User: The target is an OmpA-like domain-containing protein from Cupriavidus.

Target sequence: MIASKPLMATACLAVSLNALACKPLGLDTEVQFERSATTLTASNVRKLAHWHAAIVENFHDKGAYLGELKIAPSLGVSTRLAQQREGHLRLLLGQLGVKPDRLEIRTFAFKGSDPERTDIAGIGFEPDCPNPCCPGPEPMEKR

Starting minibinder: SEELEKFLARVRRKIHLFLYFLRKQGPGYSLKKRLARLSPEEQEMFIKMFAKAAGISEEELKRKVEEDADFTKYENLTVTDDDFQ

This is the structural model for those sequences.
């Protein structure tokens, strides 16, 4: 349970300030391919780049990335299309500076019925630091 | 429904990122510390998804987390959110 109300007044202010100061914008992001497209639109490329720039600013790229793509042949995303999308995503992230040994992309069989969800690629980042409120650009000790 | 799918996908990604770092850094990469960074709702769903994929009860998983146990036997686990949608 949260601390008592008197401590909570100071702790609530501190917790509120920490939550605002510590909440990095978008440790996860989503970009969407157009139907049947193997490459992202310029706006989605820009979205990914802006998201990655924020990760670099706050964490100096110290962490790992996970990308997630869908396969759903009955909904228009064949194994070949998913493979082409993966290649595009690896190329883009590599061009942004994401190292291959810090990037994993997984492709999942989509079990839902909504075709538009099959075109969404999710990308997440997990920083090396011990909590989501890690100090900004300060490097972590050697591990 | 879209919000639920986004929530489940986020939790699934955090599980796989934990497993990725566990594979790279070894048993010192603490699940207890990683879970503490999540909201209570995310922690609960993490436990449910992981336990289901690992084939153990939620209570057993919670005990292992509290003990700061070694999870390397699960490092190659793949988790889905199919049963939670």
């Amino acid at each position: 349970m949260i601390a008592s109300k008197p401590l909570m007044a100071t702790a609530c202010l501190a917790v509120s300030l920490n939550a605002l100061a510590c909440k990095p914008l978008g440790l996860d992001t989503e970009v969407q391919f157009e139907r049947s497209a193997t490459t992202l639109t310029a706006s989605n490329v820009r979205k990914l780049a802006h998201w990655h720039a924020a990760i670099v600013e706050n964490f100096h790229d110290k962490g790992a990335y996970l990308g997630e793509l869908k396969i759903a042949p009955s909904l228009g995303v064949s194994t070949r299309l998913a493979q082409q999308r993966e290649g595009h995503l690896r190329l883009l992230l590599g061009q942004l500076g994401v190292k291959p040994d810090r990037l994993e992309i997984r492709t999942f069989a989509f079990k839902g019925s909504d075709p538009e969800r099959t075109d969404i690629a999710g990308i997440g980042f997990e920083p090396d630091c011990p909590n989501p409120c890690c100090p900004g650009p300060e490097p972590m000790e050697k591990r | 429904s879209e919000e639920l799918e986004k929530f489940l996908a986020r939790v699934r990604r955090k599980i796989h990122l934990f497993l990725y770092f566990l594979r790279k850094q070894g048993p010192g990469y603490s699940l207890k510390k990683r879970l503490a960074r999540l909201s209570p709702e995310e922690q609960e769903m993490f436990i449910k998804m992981f336990a289901k994929a690992a084939g153990i009860s939620e209570e057993e998983l919670k005990r292992k987390v509290e003990e700061d146990a070694d999870f390397t036997k699960y490092e190659n686990l793949t988790v889905t959110d199919d049963d939670f949608q």

Model: All structures and binding outcomes here are predictions, with no experiments behind them.

User: How should a mutant with L to P at position 17 and F to Y at position 21 rank against the starting binder?

Model: Below it in predicted binding, so the start remains our template. Proline may disrupt the binder's first helix, where both mutations sit, but neither design docks reliably enough to compare contacts.

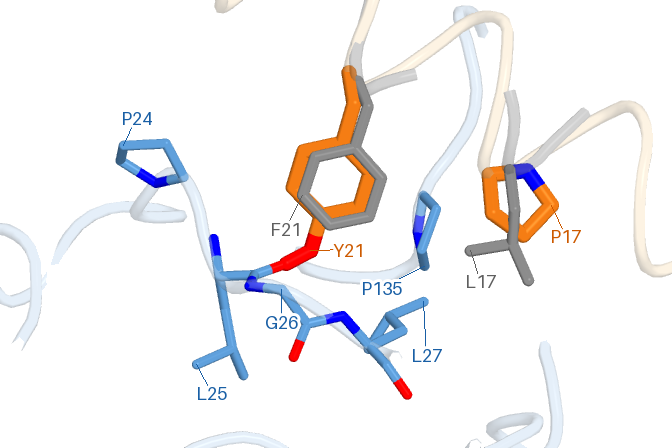
L to P at position 17 and F to Y at position 21 near target L25 and L27, with old side chains gray, new ones orange and target residues blue. Dashes in these pictures mark polar contacts in a single prediction; only those that persist from model to model count as bonds in the text.

User: Do R to I at position 12 and Q to S at position 25 damage binding?

Model: They do; predicted binding suffers. Both lie in the first helix, and there is still no dependable placement to explain the loss.

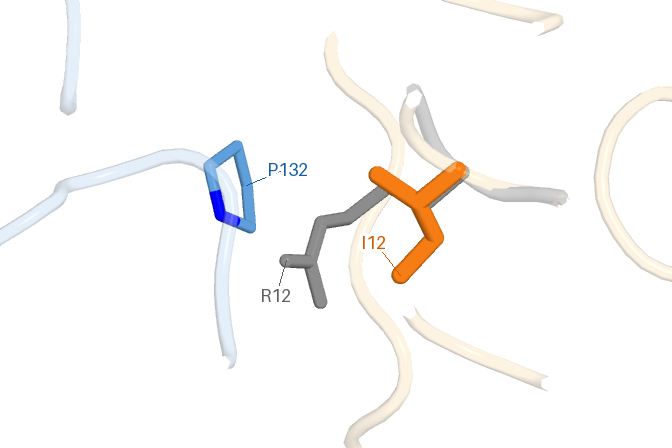
R to I at position 12, with target P132.

User: What happens with K to R at position 6, Y to T at position 29 and R to Y at position 34?

Model: Predicted binding improves, making this the template. The binder now docks convincingly: its second helix places Y34 against target E126 with a hydrogen bond, its loop residue T29 grazes target M140, and its R6 makes no lasting contact. No single mutation can take the credit.

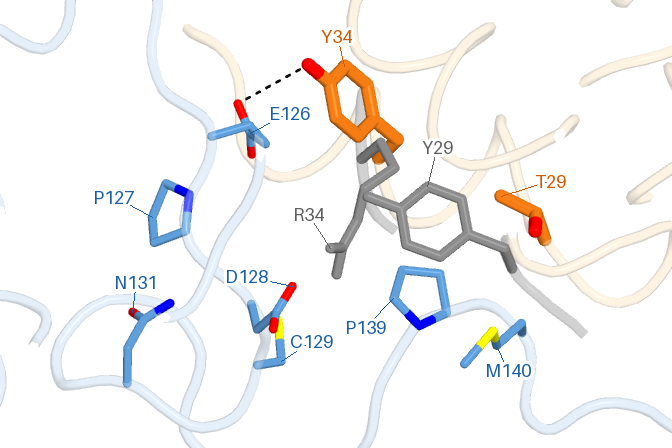
R to Y at position 34 and Y to T at position 29, with target E126 and M140.

User: Where do R to A at position 13, K to S at position 14 and D to E at position 68 rank?

Model: Far below the template in the predictions, with no reliable docking. Binder R13 formed salt bridges with target D28 and E68, and binder K14 with target E126, while binder D68 had no steady partner. Removing positive charges from this acidic surface is the likely cause.

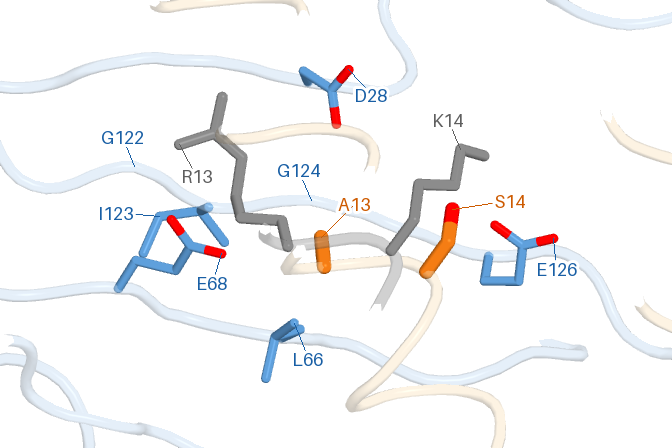
R to A at position 13 and K to S at position 14, with target D28, E68 and E126.

User: Assess whether R to Y at position 13, K to R at position 14 and L to A at position 17 damage binding.

Model: They do; modelled binding suffers and the placement becomes uncertain. Tyrosine cannot replace R13's salt bridges, and alanine is probably too small to cover target A64, L66 and E126 as leucine did.

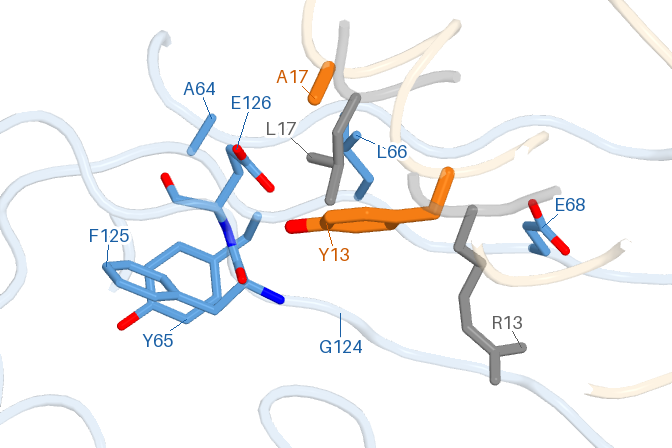
R to Y at position 13 and L to A at position 17, with target A64, L66 and E68.

User: What happens with F to Y at position 21 and S to T at position 30?

Model: Binding is expected to stay level, so the template stands. Binder Y21 keeps the packing against target A64 and E126 and adds a hydrogen bond to E126's backbone. Meanwhile, binder position 30 loses a glancing contact with target M140.

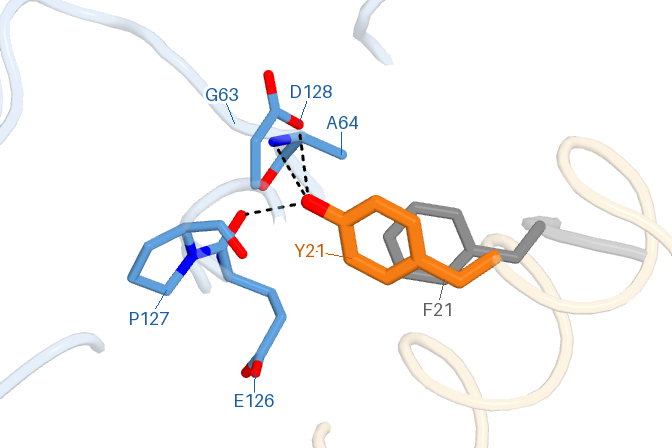
F to Y at position 21, with target A64 and E126.

User: How do R to A at position 12 and G to A at position 28 rank?

Model: Level in predicted binding, so neither is kept. Position 12 loses its salt bridge to target E68 and its packing against F108. The binder shifts, and its R13 and K14 pair with target E30 and D28 respectively, perhaps compensating.

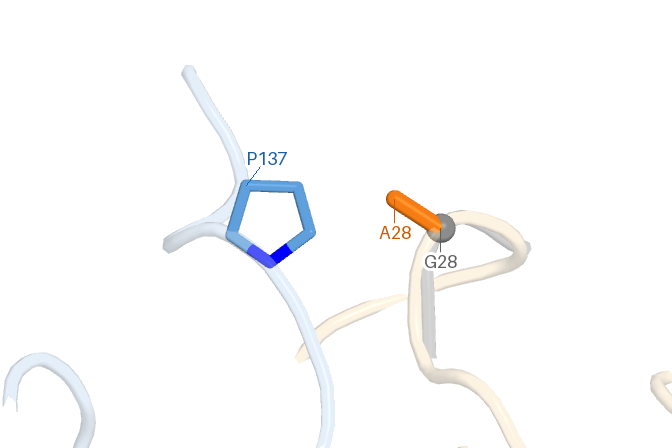
G to A at position 28, with target P137.

User: Is binding harmed by R to V at position 12, L to I at position 17 and R to Y at position 23?

Model: It is; predicted binding suffers badly, with no settled placement. The arginines formed salt bridges with target E68 and E104, and two beta-branched replacements may also destabilize the first helix.

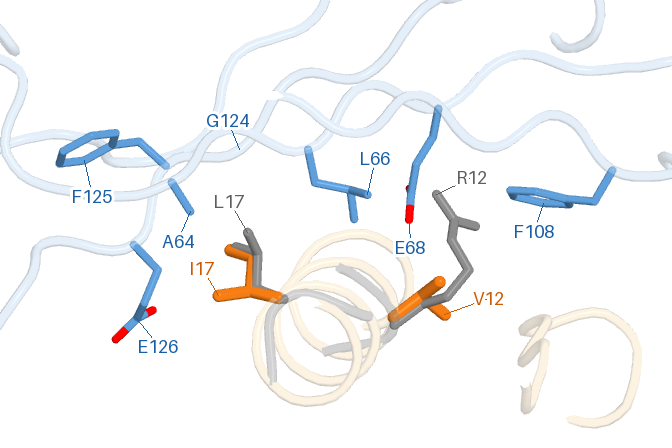
L to I at position 17 and R to V at position 12, with target L66, E68 and F108.

User: What happens when the binder carries E to D at position 5 and G to K at position 28?

Model: Computed binding improves, and both enter the template. Binder D5 keeps the salt bridge to target R117, and binder R13 gains one to target E30. The loop's K28 has no steady partner, so the mutated residues' own contacts don't explain the gain.

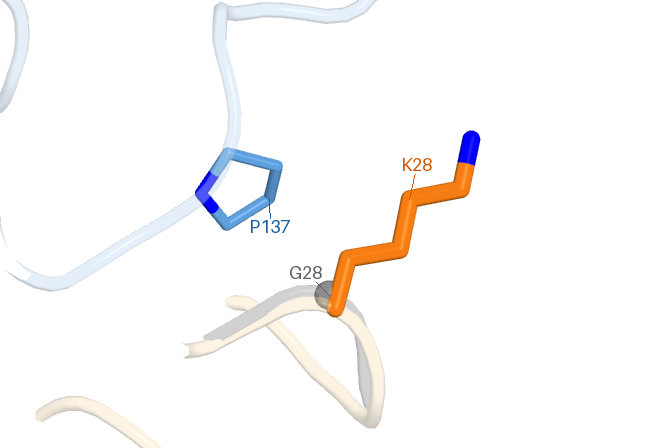
G to K at position 28, with target P137.

User: How should R to K at position 13 with K to M at position 33 rank?

Model: Far below the template, with no trustworthy docking predicted. Binder K33 had no stable contact, which points to position 13. Arginine there reached target D28, E30 and E68, a network that lysine's smaller charged group probably cannot span.

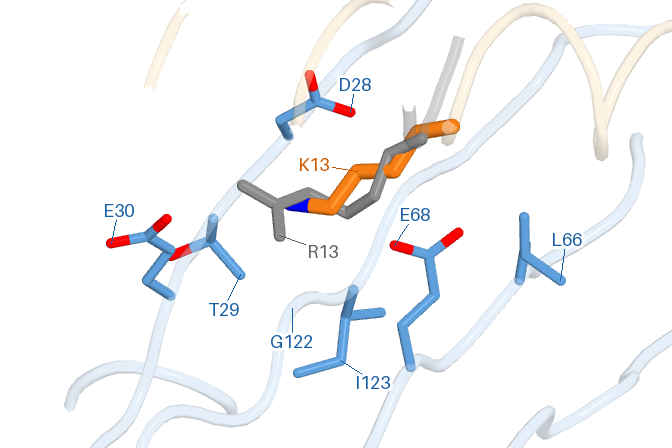
R to K at position 13, with target D28, E30 and E68.

User: Do F to Y at position 21 and Y to V at position 34 damage binding?

Model: They don't; predicted binding improves greatly, giving a new template. Binder F21 had drifted out of steady contact, whereas Y21 rests against target A64, E126 and M140 and hydrogen bonds to D128 and the backbone of E126 through D128. Binder V34 trades target E126 for P137. Tyrosine's hydroxyl plausibly helps, but earlier mutants with Y21 brought no gain, so context seems to matter.

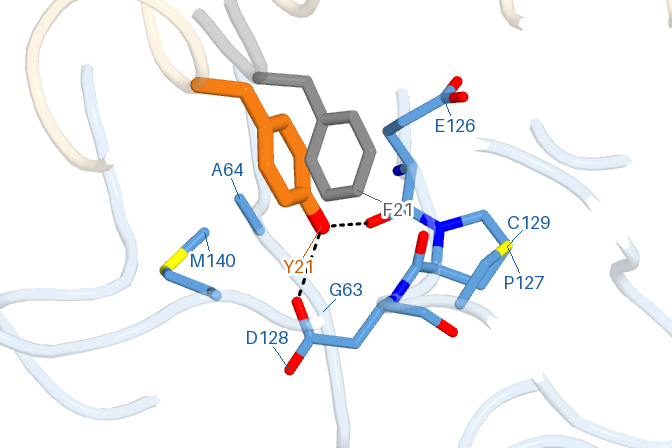
F to Y at position 21, with target E126, P127 and D128.

User: What follows from L to F at position 17, T to Y at position 29 and V to Y at position 34?

Model: Modelled binding improves, and all three are kept. The binder shifts, with F17 covering the same target patch as leucine, A64 through L66 and G124 through E126, perhaps more fully. Binder Y34 regains its hydrogen bond to target E126, while binder Y29 makes no lasting contact.

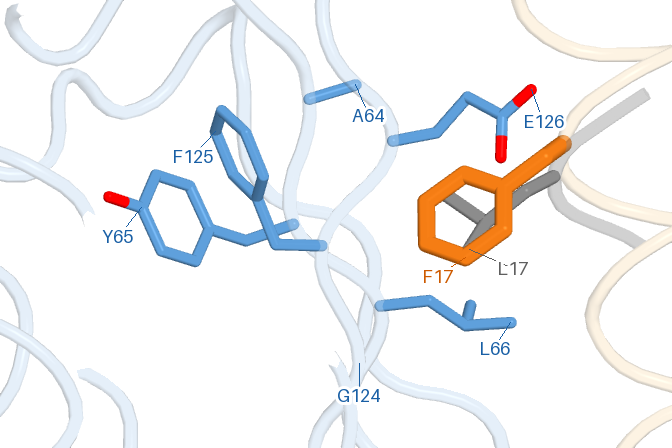
L to F at position 17, with target A64, L66 and F125.

User: Where do R to S at position 12, F to H at position 17 and E to V at position 67 rank?

Model: Far below the template in predicted binding. The binder moves, its H17 retains only target L66, and its S12 merely brushes target E68; position 67 stays uninvolved. Since alanine was tolerated at position 12, polar histidine on a largely nonpolar patch is the likelier culprit.

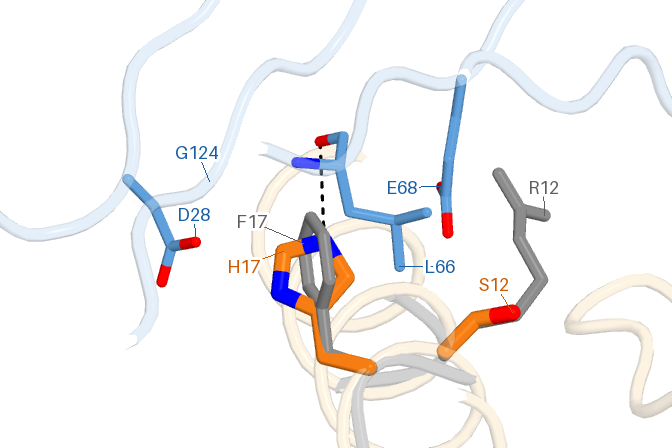
F to H at position 17 and R to S at position 12, with target L66 and E68.

User: Assess whether R to N at position 37 and D to Q at position 70 damage binding.

Model: They don't; predicted binding improves, and this becomes the template. Neither new residue holds the target, and binder R37's salt bridge to target E126 disappears. Binder Y34 gains packing against target P135, but the contacts offer no clear explanation.

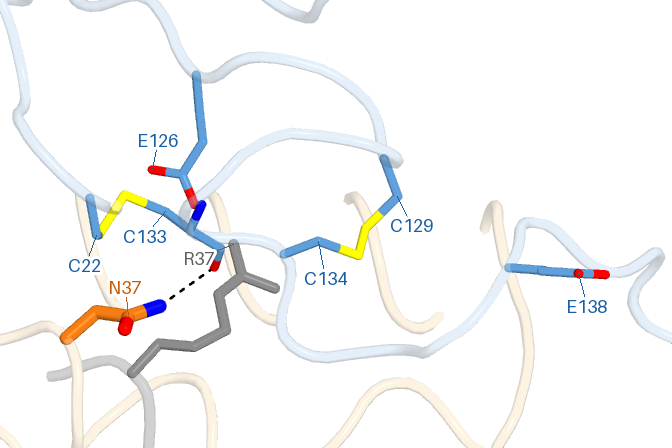
R to N at position 37, with target E126.

User: What happens with R to K at positions 12 and 13 and V to Y at position 79?

Model: Binding is predicted to deteriorate sharply, and docking becomes unreliable. Binder V79 only grazed target F108, whereas both arginines paired with target E68, and R13 also with D28. Again, charge alone seems insufficient.

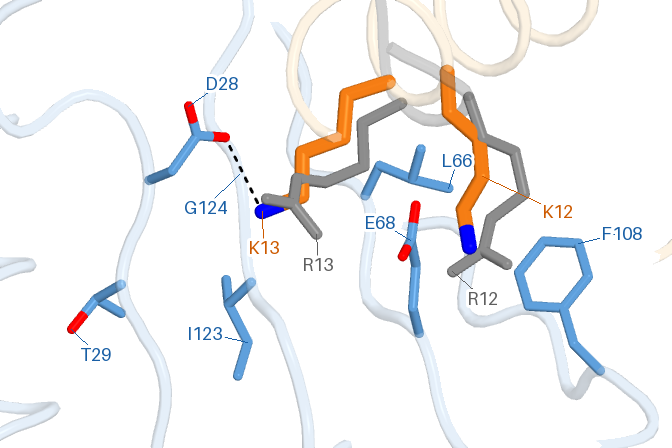
R to K at positions 12 and 13, with target D28, E68 and F108.

User: How do R to V at position 23 and Y to K at position 34 rank?

Model: Far below the template, without a dependable predicted placement. Binder R23 formed a salt bridge with target E104, and binder Y34 lay against target E126 and P135. Either change could matter, though an earlier mutant improved without Y34.

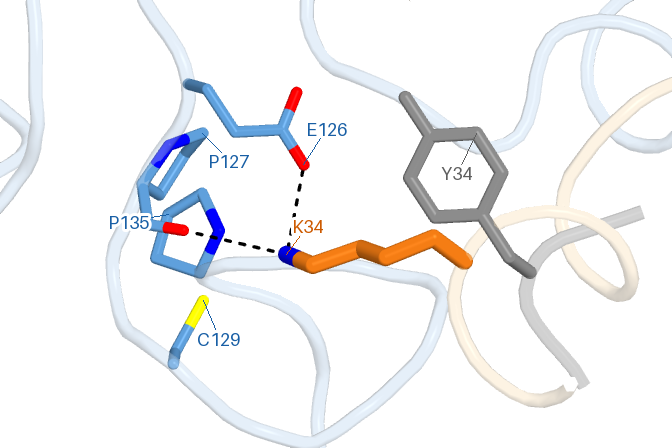
Y to K at position 34, with target E126 and P135.

User: Which design is best overall, and what does this target want?

Model: The template that gained N37 and Q70, predicted to bind far better than the start: SEELDRFLARVRRKIHFFLYYLRKQGPKYSLKKYLANLSPEEQEMFIKMFAKAAGISEEELKRKVEEDAQFTKYENLTVTDDDFQ

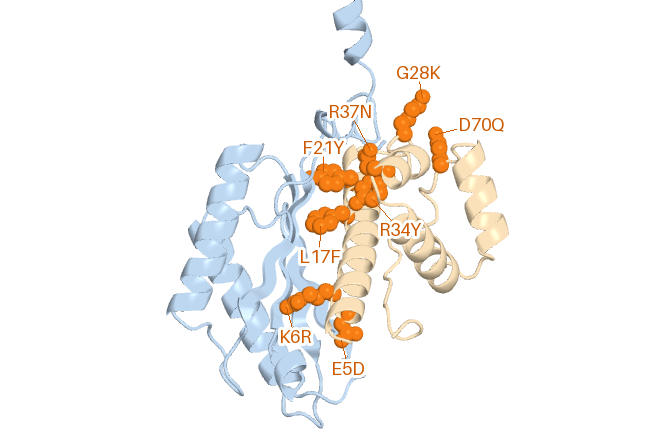
The final complex, with the target pale blue, the binder pale orange and side chains that differ from the start as orange spheres.

The predictions favor a first helix combining positive charges with aromatic packing. Binder R13 pairs with target D28 and E68, and binder K14 with E126. Position 17 suits a large hydrophobic side chain, such as phenylalanine, over target A64 through L66, while position 21 suits a tyrosine that hydrogen bonds around target D128. Binder D5, R23 and Y34 add support at target R117, E104 and E126 respectively; binder R12 appears more replaceable.

They disfavor replacing R13, even with lysine, removing R23, or putting small, polar, beta-branched or helix-breaking residues at position 17. Each caution is an inference, since those mutations always came with others.